# Redesigning a nanobody against a KTSC domain-containing protein

Our target is a KTSC domain-containing protein from Photobacterium.

Target sequence: MINWITVESNSIRKVGYNETKNELYVDMGQRQPYCVFSEVSKYAFYHFASAESIEDHFNSHIKPVYSQVIV

Starting nanobody, numbered sequentially along the chain: ELQLVESGGGLVQAGGSLTVSCAASGDTSNITGMGWSRQAPGKERELVAEISRDGDTNYADTVKGRFTISRDNAKNTLYLQMNSLKPEDTAMYYCAAYVRVGPGDYTIHWGQGTQVTVSG

Here is the predicted structure of the unmutated complex.
């Protein structure tokens, strides 16, 4: 089950986490497919969801760090 | 109309201890978890700890073994016990509540913050 947190961001609508698979989901909105990242800890998910700038955190601490699963 | 009010911040010497509190009031029935984040001047906000409704906890590596998050559900109050404080712990500490707005859907509500200053 994926738990979603709605965030305040210009480009990212919500972020989700699958605790069983340790997968992070990023909803870019506007009919774009979700970005899915593997091997993301529960701490890393909540840290991301709590960021002052969701976009900055995504581009500096998520995209360059975790492997993206193509779905 | 959920309100989160932090208190207990202040000045403490390095090596000392301090407890900060966050009182939740208003529409608290959908709170599923709570947490503490902190922000020092010129730095990004950092998640310090979170606690779920079931009591499961999650800590930043930088505070493990020194900080303890706890929650009094009867009082709707969140606590952070901080021991072995270091100057690096100096920050504004913000309370957060994770609020369910639908099945599997949540938002975050933030408090105003309480300042913790650790002098070396």
């Amino acid at each position: 089950m994926i738990n979603w947190i709605t965030v305040e961001s210009n480009s990212i609508r919500k972020v989700g986490y699958n605790e069983t698979k340790n997968e992070l989901y990023v909803d870019m909105g506007q009919r774009q497919p979700y970005c899915v990242f593997s091997e993301v800890s529960k701490y890393a998910f909540y840290h991301f969801a709590s960021a002052e700038s969701i976009e900055d955190h995504f581009n500096s601490h998520i995209k360059p760090v975790y492997s993206q699963v193509i779905v | 109309e959920l309100q989160l009010v932090e208190s207990g911040g202040g000045l403490v010497q390095a090596g000392g201890s301090l407890t900060v509190s966050c009182a939740a009031s208003g529409d608290t029935s959908n709170i599923t978890g709570m947490g503490w984040s902190r922000q020092a001047p010129g730095k990004e906000r950092e998640l310090v700890a979170e606690i779920s409704r079931d009591g499961d906890t999650n800590y930043a590596d930088t505070v493990k073994g020194r900080f303890t998050i706890s929650r009094d559900n009867a009082k709707n109050t969140l606590y952070l016990q901080m021991n072995s404080l270091k100057p690096e712990d100096t920050a504004m500490y913000y309370c957060a509540a994770y609020v369910r707005v639908g099945p599997g859907d949540y938002t975050i509500h933030w408090g105003q913050g309480t300042q913790v200053t650790v002098s070396g």

Every structure and binding outcome here comes from a computer prediction, not from a measurement.

## 1. G104R and I108N

We begin in the nanobody's CDR3 loop with G104R and I108N. G104 makes a backbone hydrogen bond with target W4, and I108 rests against target I5 and A49.

Predicted binding is far weaker, so the starting design remains the current lead. No reliable pose emerges. Losing a hydrophobic contact may matter, but we cannot separate these replacements.

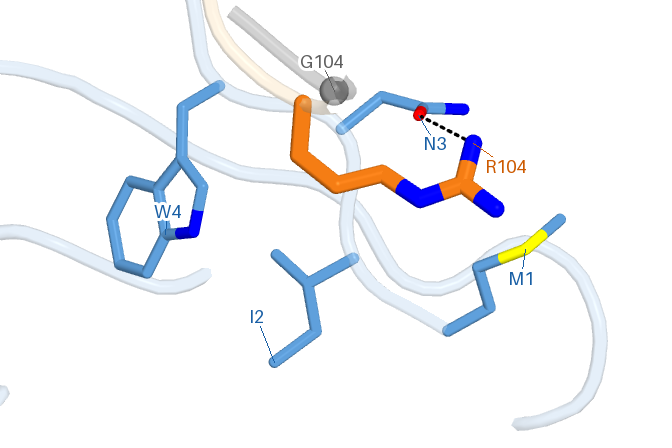
G104R near target M1, I2, N3 and W4, with the old side chain gray, the new one orange and target residues blue. Here and below, any dashes link polar atoms that lie close in one sampled model; some don't hold up in repeat predictions, and the text doesn't count them.

## 2. Y106H

Next comes Y106H, also in CDR3. The tyrosine lies against target N3 and I5, while its backbone pairs with target W4 and T6.

This mutant is predicted to bind more tightly and becomes the current lead. Histidine keeps the pairing and adds hydrogen bonds to target N3 and the W4 backbone. A more compact side chain may sit more comfortably beside this strand.

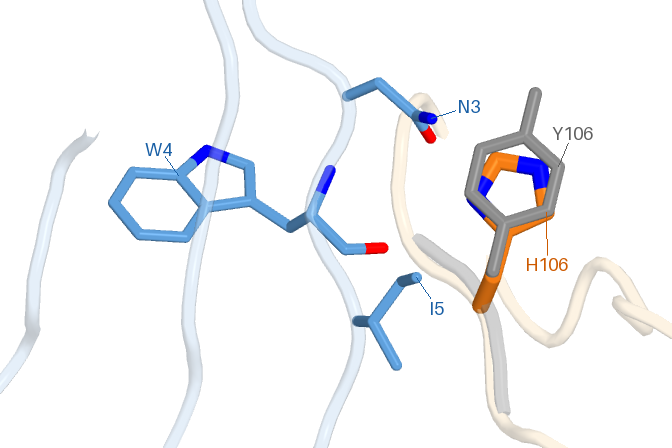
Y106H beside target N3, W4 and I5.

## 3. G104N

G104N adds a small polar side chain where glycine bonds to the backbone of target W4.

Predicted binding is about the same, and we keep the current lead. Asparagine makes the same bond, which needs only main-chain atoms.

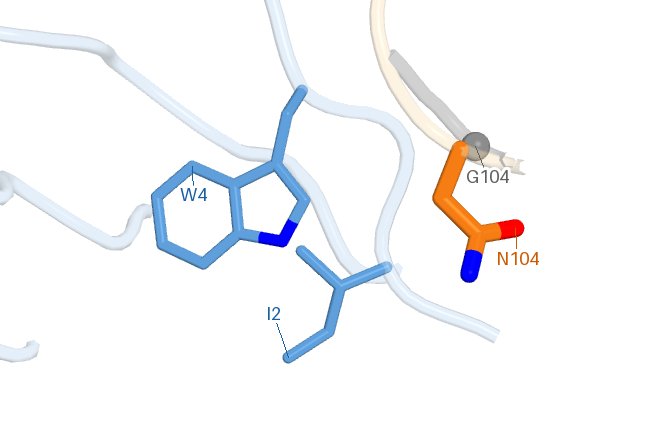
G104N with target I2 and W4.

## 4. D105E

In the current lead, CDR3 residue D105 hydrogen-bonds to target T6. D105E lengthens it and keeps the charge.

We see little change in predicted binding, so aspartate stays. Glutamate only grazes target W4 and K14, suggesting that the T6 bond is dispensable.

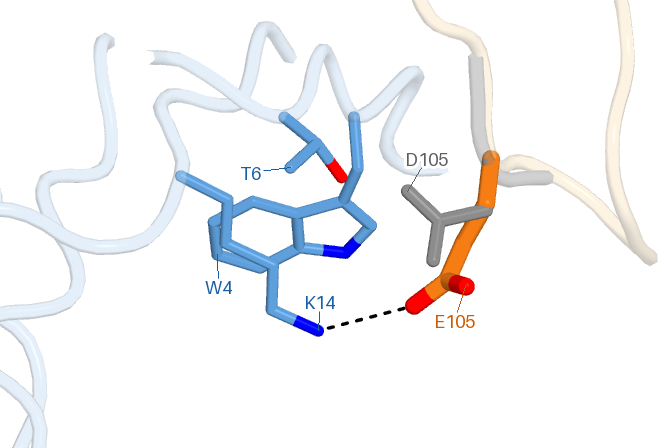
D105E among target W4, T6 and K14.

## 5. H106F and T107V

Now we combine H106F and T107V. H106 hydrogen-bonds with target N3, W4 and T6, while its neighbor T107 just brushes target I5 and T6.

The pair is predicted to diminish binding and is dropped. Phenylalanine keeps the backbone pairing and leans on target N3, but histidine's additional hydrogen bonds disappear, as does the bond from binder D105 to target T6. Valine hardly reaches the target. The larger ring may fit less well, though either replacement could be responsible.

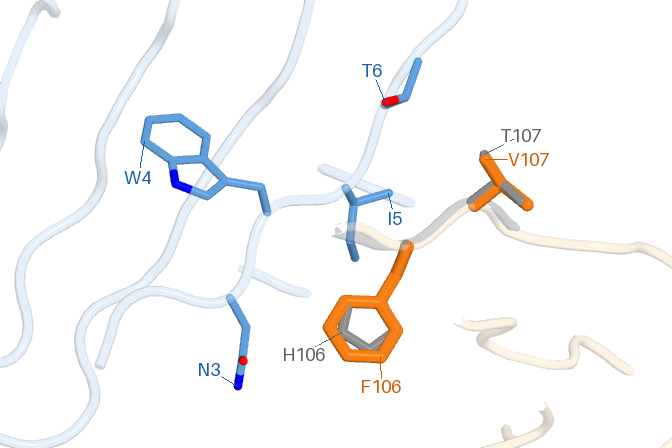
H106F and T107V along target N3, W4, I5 and T6.

## 6. Y59K

Over in CDR2, Y59K puts a positive charge where tyrosine skims target Y43.

Predicted binding holds steady, and the current lead stands. Lysine also only skims Y43, so this position probably contributes little.

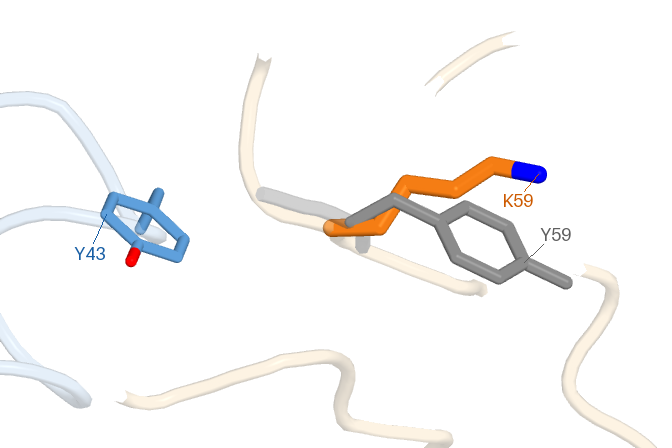
Y59K near target Y43.

## 7. Y59R and Y98F

Y59R revisits that position at the fringe of target Y43. Alongside it, Y98F removes the hydroxyl from a CDR3 tyrosine resting on target Y46.

This mutant is predicted to bind more weakly, and we set it aside. Arginine stays peripheral, while phenylalanine touches both target I5 and Y46. These contacts do not explain the loss or single out either replacement.

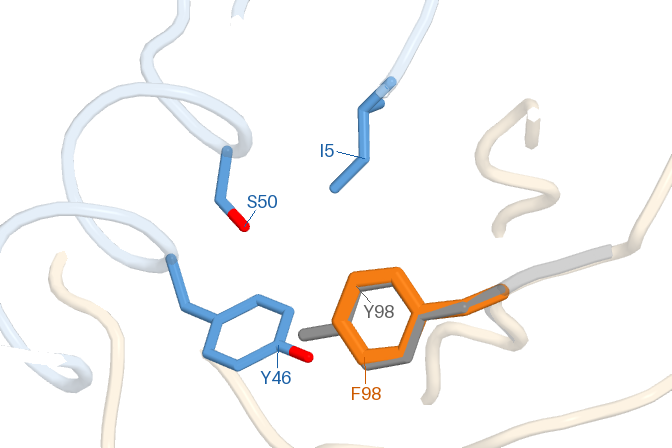
Y98F with target I5, Y46 and S50.

## 8. G104Y

What about a large ring at 104? G104Y replaces the glycine that pairs with target W4.

Predicted binding is essentially unchanged, so glycine stays. Tyrosine preserves the pairing and reaches target M1. Binder D105 trades target T6 for a salt bridge with K14, and binder H106 loses its bond to target N3. These shifts may offset one another.

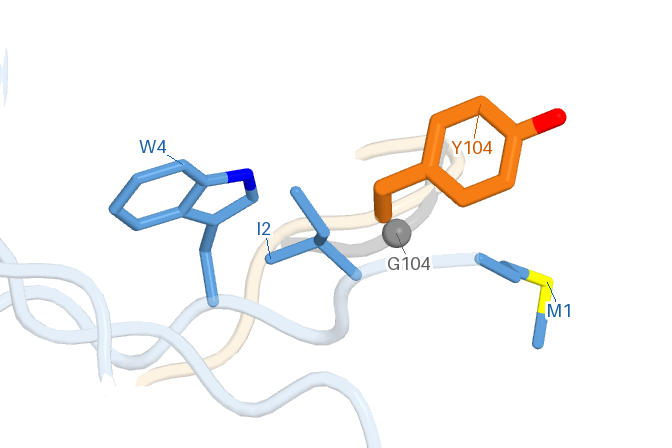
G104Y beside target M1, I2 and W4.

## 9. T57A and G104N

T57A alters a CDR2 residue with no lasting target contact, and G104N again replaces the glycine bonded to target W4.

Predicted binding is stronger, and both replacements enter the current lead. Asparagine keeps the backbone bond and now touches target M1, while binder N58 stops resting on target Y43 and binder H106 loses its bond to target N3. G104N alone makes little difference in mutant 3, which points to T57A or the combination, although the contacts do not show how.

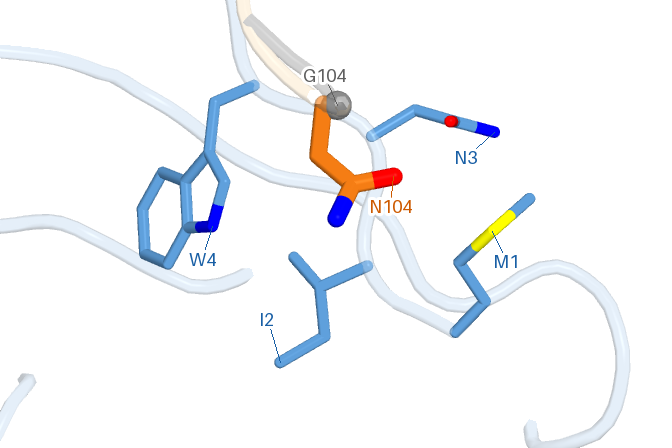
G104N with target M1, I2, N3 and W4.

## 10. D56E

D56E extends a CDR2 aspartate that has no consistent contact with the target.

Predicted binding scarcely moves, and we retain aspartate. Glutamate forms a salt bridge with target K42 but also approaches target E19, so attraction and repulsion may cancel. Binder N58 regains its contact with target Y43.

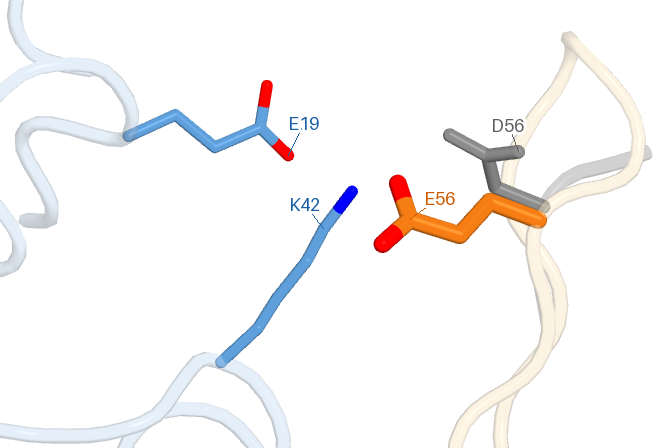
D56E near target E19 and K42.

## 11. Y59L, D105P and T107D

Here Y59L, D105P and T107D come together. In the current lead, D105 forms a salt bridge with target K14, while Y59 and T107 lightly touch target Y43 and T6, respectively.

The combination is predicted to diminish binding severely and is discarded. The nanobody cannot be placed with confidence. Proline removes a charge and might distort the backbone that pairs with the target strand, but the other replacements could also contribute.

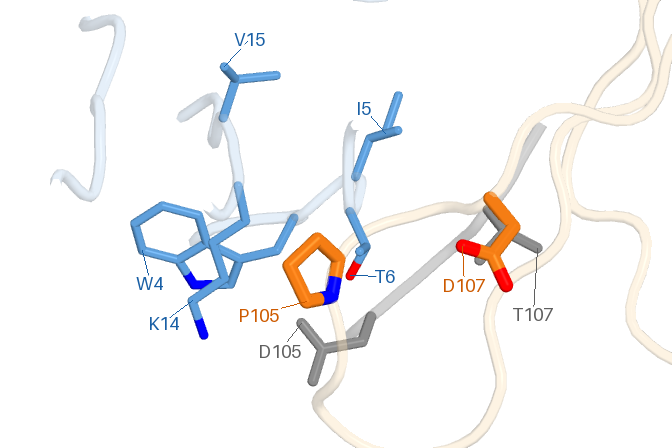
D105P and T107D laid onto the current lead's pose, with target W4, I5, T6, K14 and V15.

## 12. H106Y

H106Y restores the original tyrosine where histidine hydrogen-bonds to the backbone of target W4 and T6.

Predicted binding is weaker, so histidine stays. Tyrosine keeps the backbone pairing and rests on target N3, but lacks the extra bond to target W4. This agrees with mutant 2. Since the current lead's histidine has no bond to N3, its advantage more likely lies in size or the W4 bond.

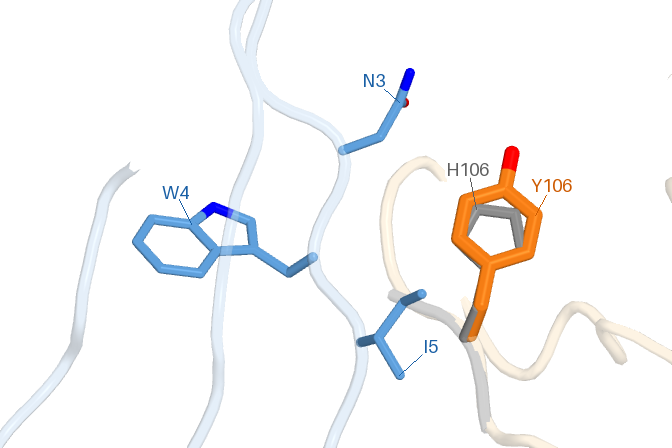
H106Y beside target N3, W4 and I5.

## 13. N104G and T107I

N104G removes the side chain lying against target M1, and T107I puts a hydrophobic residue where threonine grazes target T6.

The mutant is predicted to bind about as tightly as the current lead, which we keep. Glycine still pairs with target W4, isoleucine remains marginal, and binder H106 recovers its bond to target N3. The M1 contact appears optional.

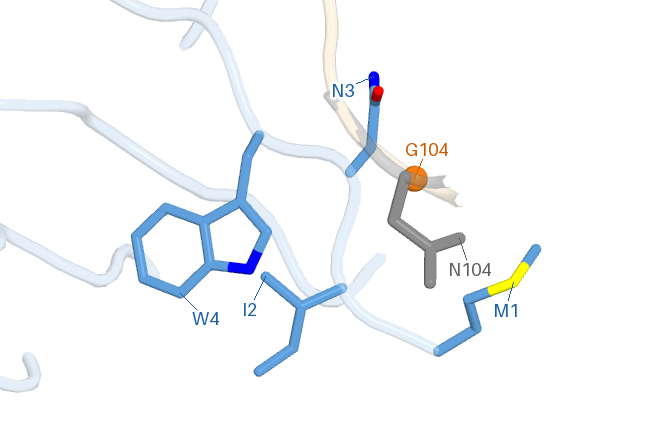
N104G near target M1, I2, N3 and W4.

## 14. E50W and N104I

E50W enlarges a CDR2 residue that sits against Y46 on a target helix. N104I replaces the asparagine contacting target M1 and W4.

This mutant is predicted to bind much more weakly and goes no further. Tryptophan presses against target K42 and Y46, while isoleucine keeps the backbone bond and rests on target W4. Because 104 tolerates varied residues, bulk at 50 is the likelier cause, though it is not tested alone.

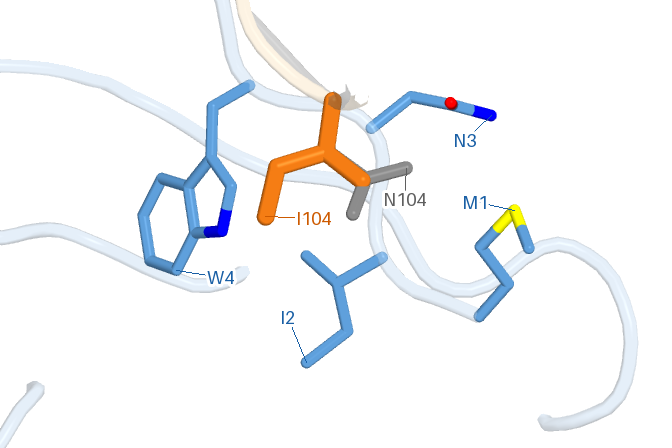
N104I with target M1, I2, N3 and W4.

## 15. I108N

Now we take I108N by itself, placing an amide where isoleucine meets target I5 and A49.

Predicted binding is much weaker, and isoleucine stays. Asparagine hydrogen-bonds to the backbone of target A49 but gives up the nonpolar contacts. That bond apparently cannot replace hydrophobic packing between the target's strand and helix, and the same loss could account for mutant 1.

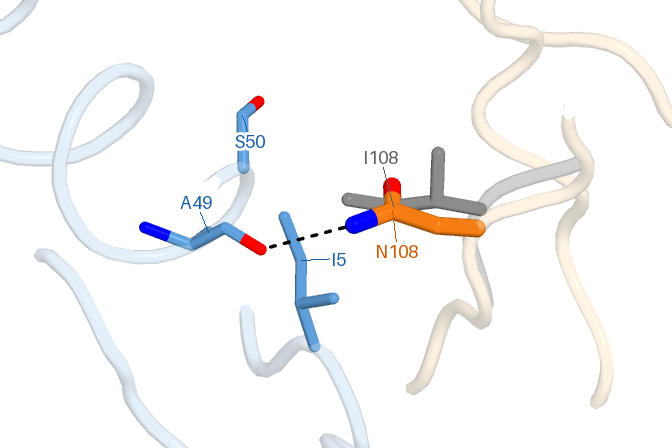
I108N among target I5, A49 and S50.

## 16. N104A and H106L

N104A trims the residue touching target M1, while H106L replaces the histidine bonded to target W4 and T6.

Predicted binding is comparable, leaving the current lead in place. Both positions still pair with target W4. Leucine loses histidine's other bonds but nestles against target N3 and I5, and binder R100 gains a hydrogen bond to N3. These gains may compensate, so histidine does not seem indispensable.

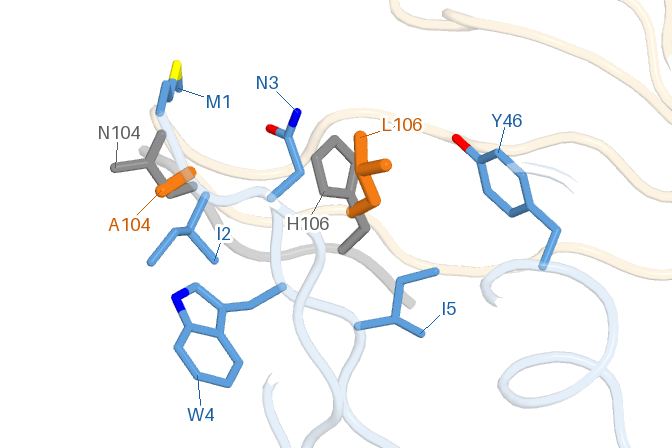
H106L and N104A with target M1, I2, N3, W4, I5 and Y46.

## 17. D105Y

D105Y puts an aromatic ring where aspartate forms a salt bridge with target K14.

The replacement is predicted to diminish binding, and we leave it behind. Tyrosine lies against target W4 and K14 without the charge attraction. With glutamate tolerated in mutant 4, this position seems to prefer an acid.

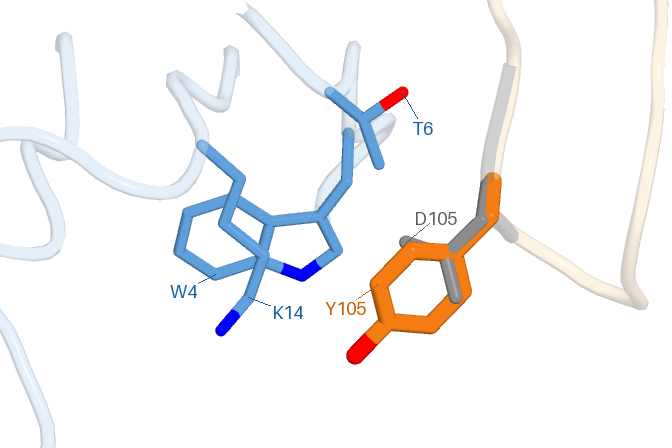
D105Y beside target W4, T6 and K14.

## 18. N58Y

Back in CDR2, N58Y enlarges an asparagine that only brushes target K42.

Predicted binding is far weaker, so we keep asparagine. Tyrosine settles against K42, and binder Y98 gains contact with target I5. Those contacts do not explain the drop, though a large ring might disturb the fit against the helix.

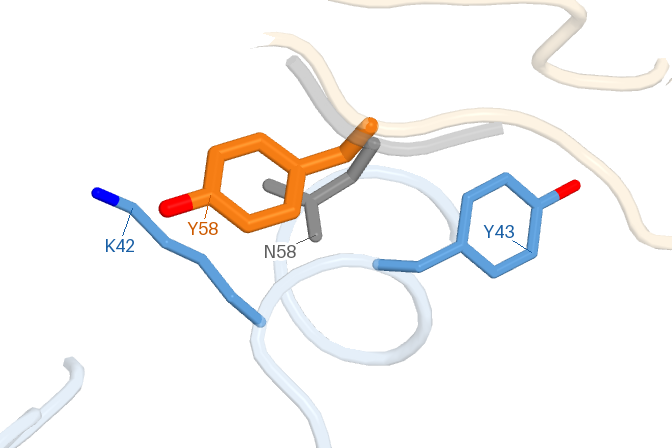
N58Y near target K42 and Y43.

## 19. G33A, E50V and D105E

This mutant combines G33A, E50V and D105E. G33, in CDR1, has no stable target contact, E50 rests on target Y46, and D105 forms its salt bridge with target K14.

Together they are predicted to boost binding, and the mutant becomes the current lead. Alanine grazes target Y46, valine sits against it, and glutamate hydrogen-bonds to target T6. Binder N58 and Y98 pick up target Y43 and I5, respectively, while binder I108 shifts from target A49 to S50. A less polar setting may suit Y46, but no single replacement can take the credit.

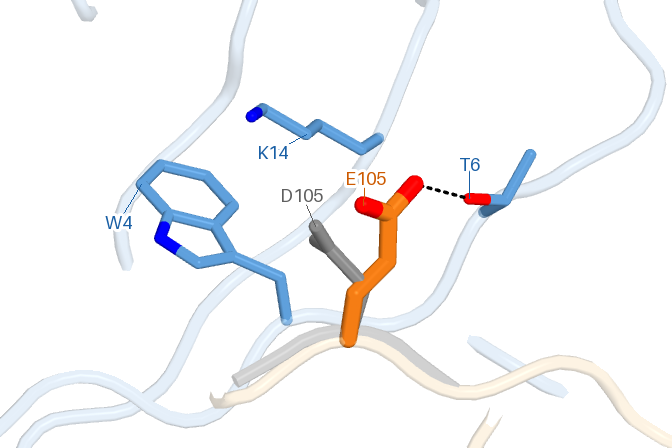
D105E with target W4, T6 and K14.

## What this target wants from a binder

Mutant 19 is our best design, predicted to bind far more tightly than the start, with a confidently modelled interface. It carries G33A, E50V, T57A, G104N, D105E and Y106H.

Its sequence: ELQLVESGGGLVQAGGSLTVSCAASGDTSNITAMGWSRQAPGKERELVAVISRDGDANYADTVKGRFTISRDNAKNTLYLQMNSLKPEDTAMYYCAAYVRVGPNEHTIHWGQGTQVTVSG

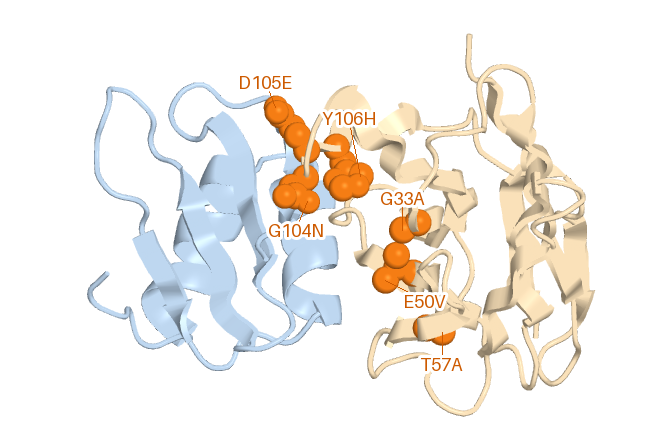
The whole final complex, with the target pale blue, the binder pale orange and side chains that differ from the start as orange spheres.

The predictions favor a CDR3 whose backbone, at 104 and 106, pairs with target W4 and T6. Position 104 accepts varied side chains, and 105 does best with an acid. At 106 they favor histidine over tyrosine, with leucine tolerated alongside N104A. They strongly favor hydrophobic isoleucine over asparagine at 108, against target I5.

Along the target helix, the favored design places V50 and Y98 against target Y46, D56 in a salt bridge with target K42, and a small N58 against target K42 and Y43. The framework also takes part, though it is never varied here: L47 and A60 meet target Y43, while Q39, R45 and W110 engage the stretch from target S50 to E52.

The predictions argue against asparagine at 108 and tyrosine at 58, 105 or 106. Tryptophan at 50, phenylalanine at 98 or 106, and proline at 105 are suspect, but appear only in combinations. Overall, they favor preserving the backbone pairing and hydrophobic contacts while keeping side chains at 50 and 58 compact.